The target is a polymer-forming cytoskeletal protein from Eubacteriales, or possibly one domain of it.

Target sequence: MNNEKRFECDVVVMPGAELDTDICITGNVYMEKGSNANGYDIDVGESFFANHADFFNVHAGEDFSITRSIGNDVRVEGDVILKDICVLGDVFANGNVSISPNSSVWDVSAMGTVEVQVDVHAQNIMALEKIFKDVKSDAKKLQSKQVEFYLSVS

Starting minibinder: MKKFMSLSEIMKELFKEEIKNYVVMRFYSEEDFEKVLKRLEEEKEFELYVTEVDDEEEGKPFYVVVVQADMDKKELKRLLSKLKKEVLEE

Folding the sequences together gives this model.
Amino acid sequence: MNNEKRFECDVVVMPGAELDTDICITGNVYMEKGSNANGYDIDVGESFFANHADFFNVHAGEDFSITRSIGNDVRVEGDVILKDICVLGDVFANGNVSISPNSSVWDVSAMGTVEVQVDVHAQNIMALEKIFKDVKSDAKKLQSKQVEFYLSVS
Amino acid sequence: MKKFMSLSEIMKELFKEEIKNYVVMRFYSEEDFEKVLKRLEEEKEFELYVTEVDDEEEGKPFYVVVVQADMDKKELKRLLSKLKKEVLEE
Repeated sequence: MNNEKRFECDVVVMPGAELDTDICITGNVYMEKGSNANGYDIDVGESFFANHADFFNVHAGEDFSITRSIGNDVRVEGDVILKDICVLGDVFANGNVSISPNSSVWDVSAMGTVEVQVDVHAQNIMALEKIFKDVKSDAKKLQSKQVEFYLSVS
Repeated sequence: MKKFMSLSEIMKELFKEEIKNYVVMRFYSEEDFEKVLKRLEEEKEFELYVTEVDDEEEGKPFYVVVVQADMDKKELKRLLSKLKKEVLEE
């Protein structure tokens, strides 16, 4: 028996709303403040957006953009943008990954470029094309065709 | 008992020890945070890390409890969601 709900539209997980099954969406998913996936997985045909949300594993067919959100493993066919104070497990992007300050991720893999801003903590960062990393961020291992460091001020 | 640590320091410690069986819980209400924390401390199998995160854009802090236990992460997350709900609905 399939414990997954499927929707052929965009889905908004309303503020404070909680999932009770895995979901598979052909469109976009927006998780609003206080929403919680309760450890269920989300498969998104297009893009995934979250703001002050709690999710688990996410697969997105296009882009992934979150702020102040907590999740687990993420696989994205497009670009990943982590804005301010995000905590994730492993992140994979077929495009680029941008990690804003004060975020934590475990392993990051991108087919394009990874940018790591100040006070980010990660384990392994791999980017096929290039890693841009603030010197004040931590990573155990960096692997890329090009690695470039910078020092942001303010 | 656990000393106050920043969220960044907590995550760095977990990464250093290669601990993957943890769940991050977030609270916007100090009252909710204290109620749930008190309940979590009753569980001898949980290791707890506690912090307060300043959020300039929101103008007020939020509270975080990182719960580590020797169990599957998905199972732990669902257990903690249920426990939080039971505590706060009382």

All structures and binding changes here are computational predictions, not measurements.

The first candidate, K77Y in the binder's third helix, is computed to be neutral. Lys77 forms a salt bridge with target Asp54. Tyrosine gives that up, but hydrogen-bonds to target Asn36 and adds Asn38 to its packing against Gly39 and Phe56. Binder Arg26 picks up target Asp54, and binder Tyr22 meets target Trp106. Gains and losses appear to cancel, and the starting sequence remains the working design.

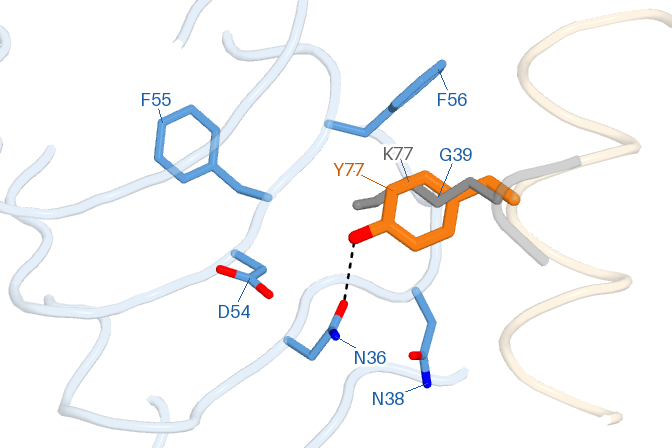
K77Y near target Asn36, Asn38, Gly39, Asp54 and Phe56, with the old side chain gray, the new one orange and target residues blue. Throughout, dashed lines are the polar contacts of just the one model drawn; the description keeps to bonds found in a majority of the models.

With E57W, the modelled interface deteriorates. Glu57, in a binder loop, pairs with target Arg68, although it also lies near the like-charged Asp84. Tryptophan removes the charge and adds bulk, and the complex can no longer be placed reliably. The attraction to arginine may outweigh the nearby repulsion. Glu57 stays.

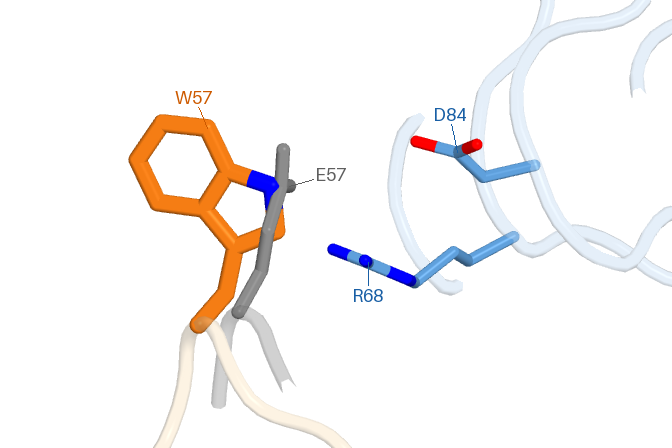
E57W beside target Arg68 and Asp84.

M11L/V24A is predicted to be damaging. Met11, in the binder's first helix, rests on target Val87 and Ser104, while Val24, in its first strand, touches target Ile70. No dependable binding geometry emerges. Either the branched leucine or the smaller alanine could disturb nonpolar packing, and both edits are dropped.

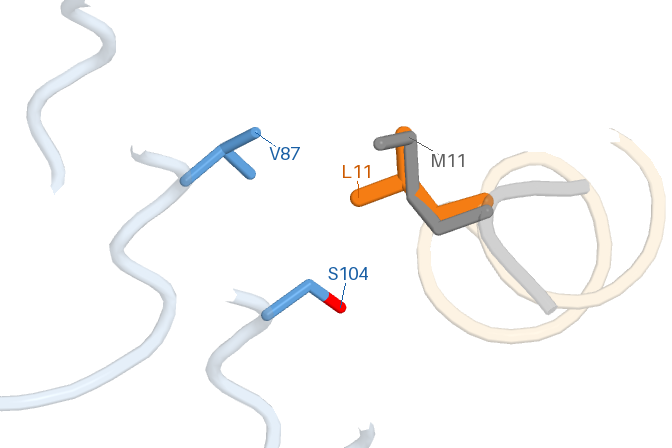
M11L with target Val87 and Ser104.

The candidate K20F/Y28S is computed to be unfavorable and is set aside. Both positions lie in binder loops, with Lys20 against target Trp106 and Tyr28 against target Lys33 and His52. One gains a ring and the other loses one, but the resulting placement is too uncertain to show which matters.

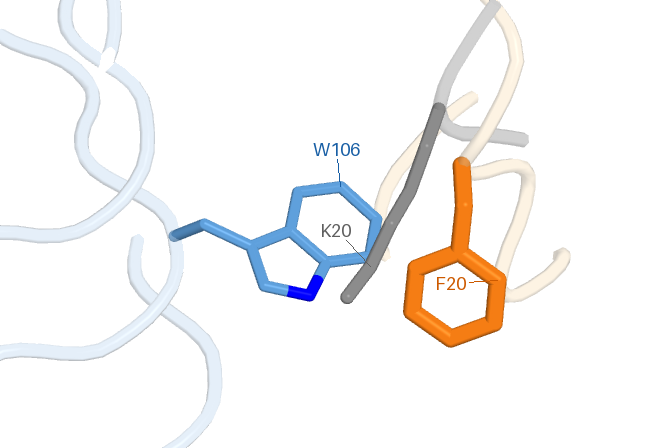
K20F next to target Trp106.

E57M makes the modelled interface deteriorate, so the working design is unchanged. Methionine is flexible and closer to glutamate in size, yet the docking is again uncertain. Since neither it nor tryptophan can form a salt bridge with target Arg68, lost charge is a likelier explanation than bulk alone.

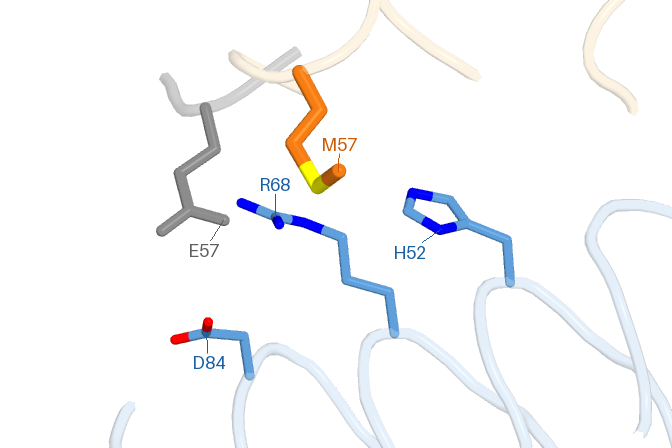
E57M near target His52, Arg68 and Asp84.

For D55Y, in the binder's second strand, the computed effect is unfavorable. Asp55 also pairs with target Arg68. Tyrosine lies against that arginine and target Ile85, but cannot supply the salt bridge, and binder Met11 and Glu57 lose some packing. This site seems to value a carboxylate above extra surface, and Asp55 is retained.

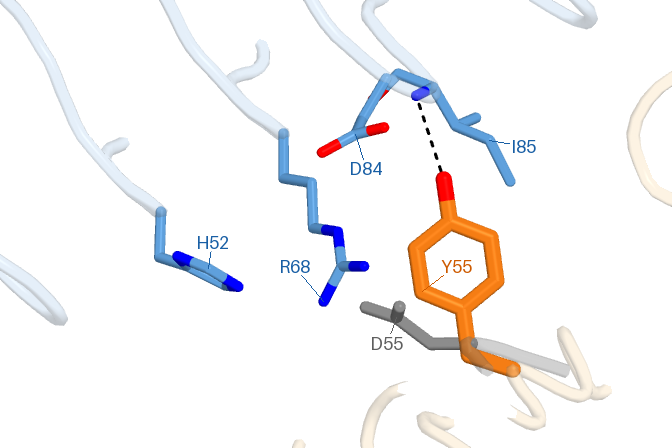
D55Y among target His52, Arg68, Asp84 and Ile85.

Y28A/E57S is predicted to be damaging. Alanine loses the ring's contacts with target Lys33 and His52, while serine holds target Arg68 through a hydrogen bond in place of a salt bridge. Either loss could account for the result, and neither edit is kept.

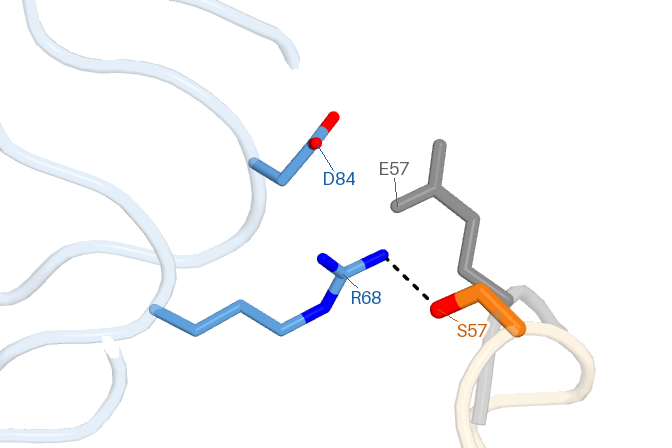
E57S beside target Arg68 and Asp84.

The modelled interface deteriorates sharply with L14H/D54A, which is discarded. Binder Leu14, in the first helix, only grazes target Trp106, and binder Asp54, in the second strand, only brushes target Ile85. Such marginal contacts do not explain why the candidate lacks a reliable placement. A disturbance of the binder's own fold is possible.

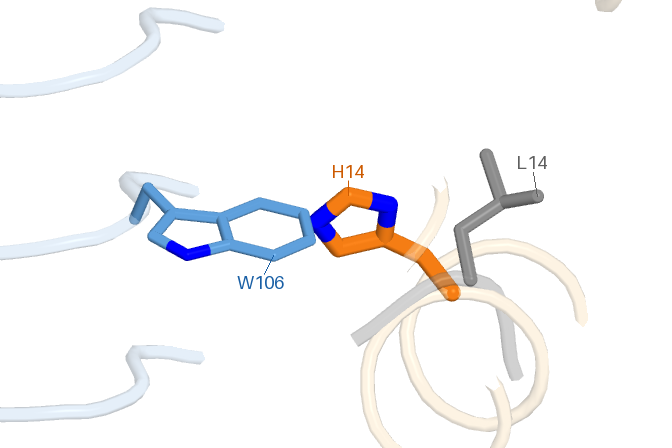
L14H near target Trp106, with the variant laid onto the earlier design's pose.

E58D is predicted to be tolerated, with essentially no change. Glu58, in a binder loop, pairs with target Lys33 and leans on His52. The shorter aspartate loses the histidine contact but preserves the salt bridge, suggesting that charge matters more than reach. The working design keeps glutamate.

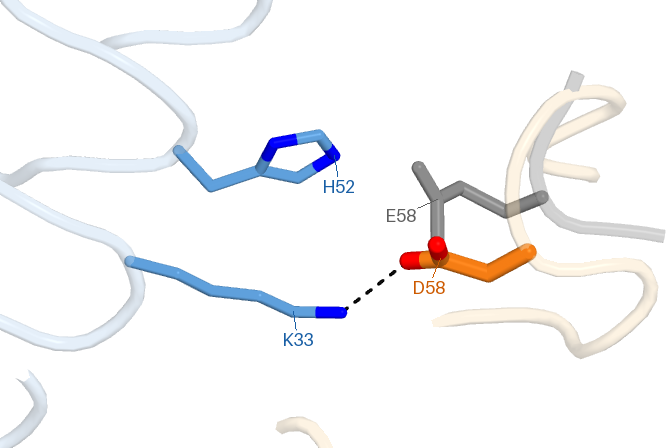
E58D with target Lys33 and His52.

The pair E58K/R78P is computed to be strongly unfavorable and goes no further. Lysine puts a positive charge where Glu58 met target Lys33. Proline replaces an arginine that lies against target Tyr40, and may distort the binder's third helix. The predicted arrangement is unreliable, and the two effects cannot be separated.

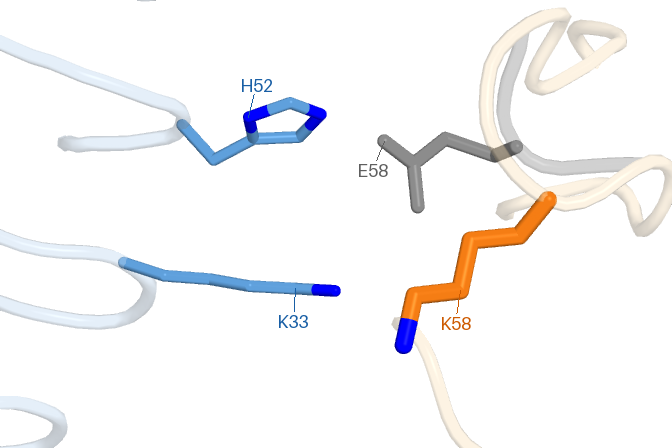
E58K near target Lys33 and His52.

K73H, also in the third helix, is predicted to be damaging. Lys73 lies along target Asn72 and hydrogen-bonds to it. With histidine, no trustworthy complex emerges, perhaps because the shorter, stiffer side chain cannot reproduce that contact. Lys73 stays.

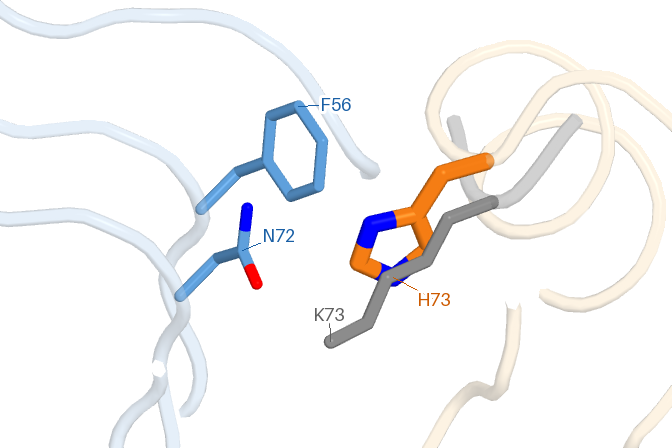
K73H beside target Phe56 and Asn72.

With Y28F, the modelled interface improves greatly. Phenylalanine packs against target Lys33 and His52 just as tyrosine does, while binder Asp55 gains packing with His52 and binder Glu58 with Lys33. The tyrosine hydroxyl has no listed bonding partner on the target, so removing it while keeping the ring may let these residues settle closer. This candidate becomes the working design.

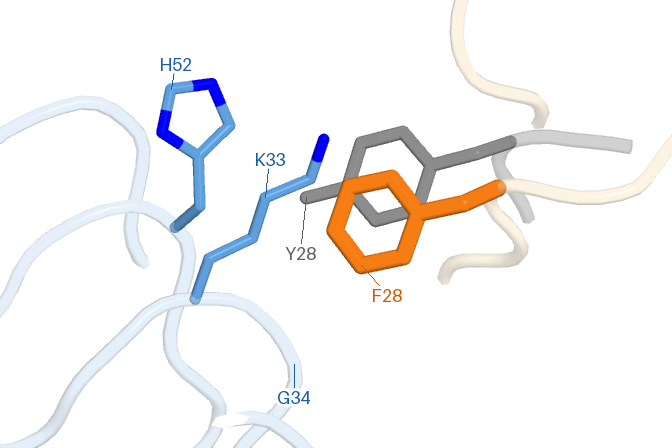
Y28F against target Lys33, Gly34 and His52.

E75K, in the binder's third helix, is computed to be favorable and joins Y28F in the working design. Neither glutamate nor lysine touches the target consistently, so contacts do not explain the gain. The charge reversal might act through longer-range electrostatics or within the binder itself.

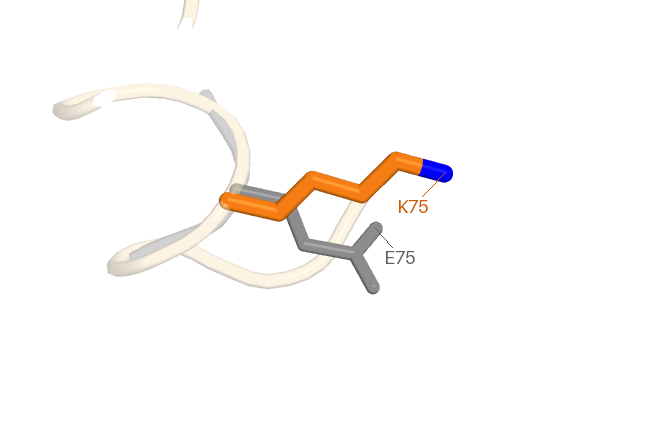
E75K, with no target residue close enough to be drawn.

M11F is predicted to be severely damaging. Phenylalanine touches target Val87 and Ser104 as methionine does, but binder Phe15 loses target Ser104 and binder Lys77 loses its pairing with target Asp54. New salt bridges elsewhere do not compensate. The rigid ring may shift the binder where flexible methionine fits, and Met11 is retained.

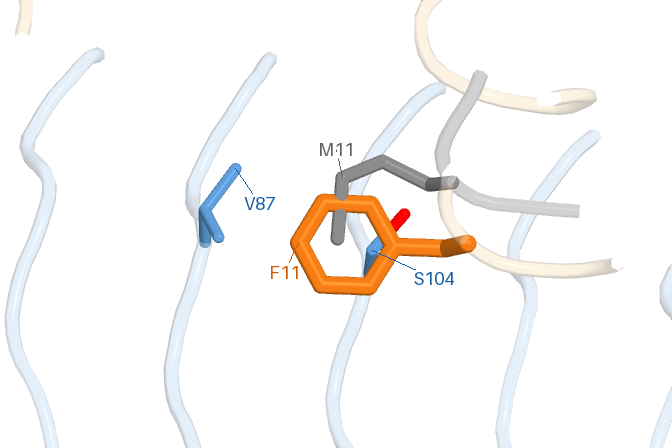
M11F with target Val87 and Ser104.

The computed effect of S8Y, in the first helix, is unfavorable. Ser8 hydrogen-bonds to target His121. Tyrosine instead packs against target Asp119 and His121 and bonds to Asp138, while binder Lys20 loses a salt bridge with target Asp90. A small polar group seems to suit the site better despite the added contacts, so serine stays.

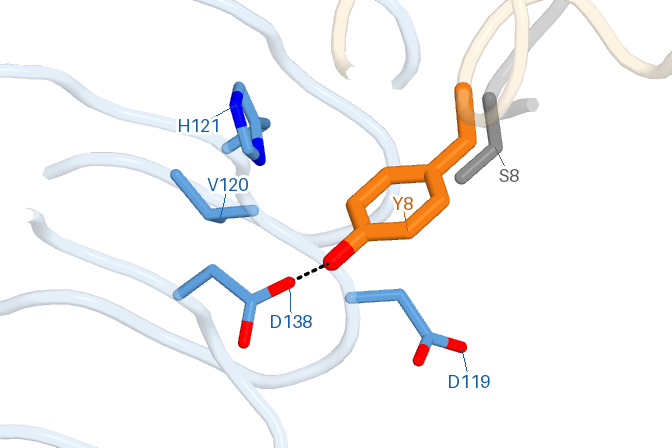
S8Y among target Asp119, Val120, His121 and Asp138.

Under E18F the modelled interface deteriorates, and the edit is dropped. Glu18, in the loop after the binder's first helix, forms a salt bridge with target Lys140. Phenylalanine trades this for packing on target Trp106, and binder Phe15 loses touch with target Ser104. The aromatic contact apparently does not repay these losses.

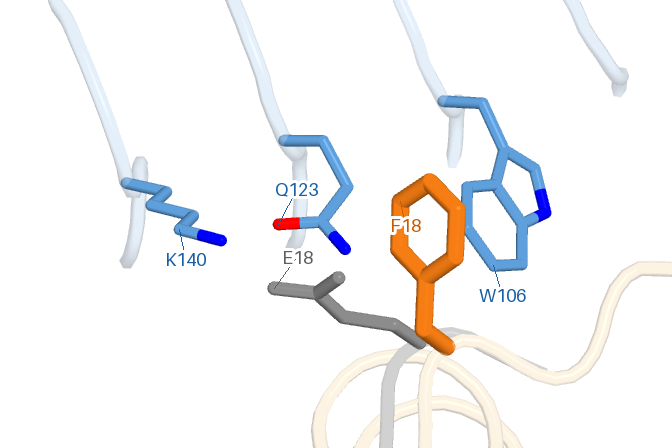
E18F near target Trp106, Gln123 and Lys140.

E18Y is likewise predicted to be damaging. Tyrosine also lies against target Trp106, with the same loss of the Lys140 pairing and of binder Phe15's contact with target Ser104. A hydroxyl seems no substitute for the negative charge, and Glu18 remains.

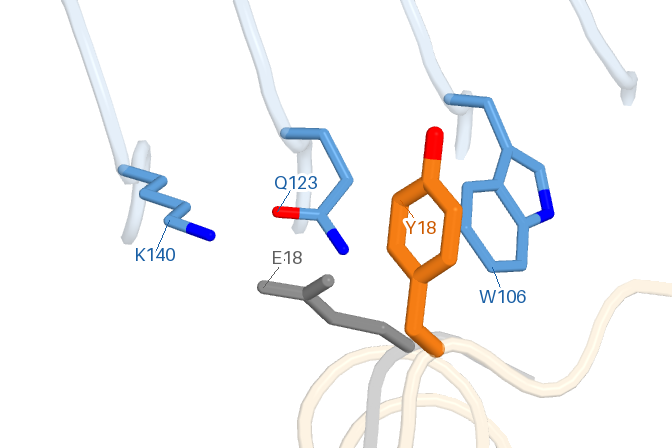
E18Y near target Trp106, Gln123 and Lys140.

The candidate E42K/K74R is predicted to be advantageous and is carried forward. Position 42, in the binder's second helix, makes no lasting target contact before or after. In the third helix, Arg74 preserves lysine's salt bridge with target Asp41 and packing on Phe56, and its guanidinium can offer more hydrogen bonds: it now bonds to the backbone of target Gly39. Binder Ser81 also bonds to target Asn38. Arginine is a plausible source of the gain, but neither edit is tested alone.

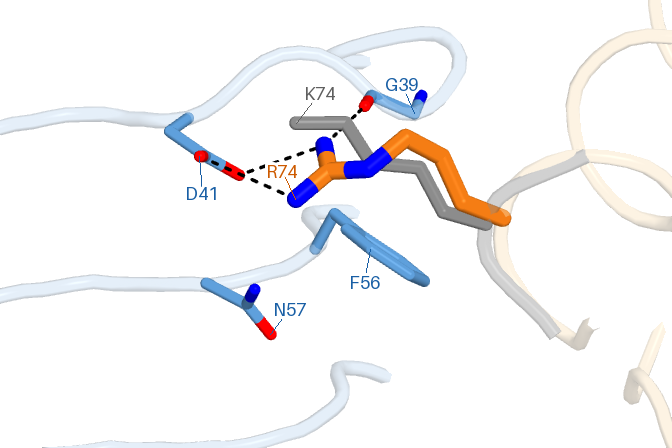
K74R with target Gly39, Asp41, Phe56 and Asn57.

The best design overall carries Y28F/E42K/K74R/E75K. Its interface is modelled with confidence and is computed to be far more favorable than that of the start.

Final sequence: MKKFMSLSEIMKELFKEEIKNYVVMRFFSEEDFEKVLKRLEKEKEFELYVTEVDDEEEGKPFYVVVVQADMDKRKLKRLLSKLKKEVLEE

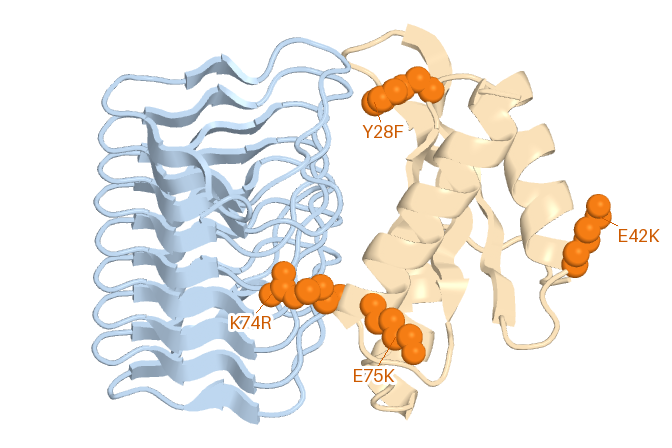
The final complex, with the target pale blue, the binder pale orange and side chains that differ from the start as orange spheres.

Against this target, the predictions favor a binder whose first helix offers a small polar Ser8 to target His121 and a flexible Met11 near target Ser104. Binder Phe15 spreads across target Ser104 to Trp106 and His121 to Gln123, though it is never varied. Binder Lys12 and Glu18 supply opposite charges to target Asp138 and Lys140.

In the middle of the interface, the predictions favor a ring without a hydroxyl at binder position 28, against target Lys33 and His52. They also favor acids at binder positions 55 and 57 for target Arg68, and either glutamate or aspartate at 58 for target Lys33. Binder Val24 and Arg26 cover target Ile70, with the arginine also bonding to the target backbone.

Along the third helix, long basic side chains suit the modelled surface: binder Lys73 meets target Asn72, Arg74 meets Asp41, and Arg78 meets Tyr40. Position 77 accepts lysine or tyrosine, and lysine is favored at 75 without direct contact. The predictions argue against replacing the acids at binder positions 18, 55 and 57 with bulky neutral residues, placing aromatic rings at 8 or 11, or putting histidine at 73.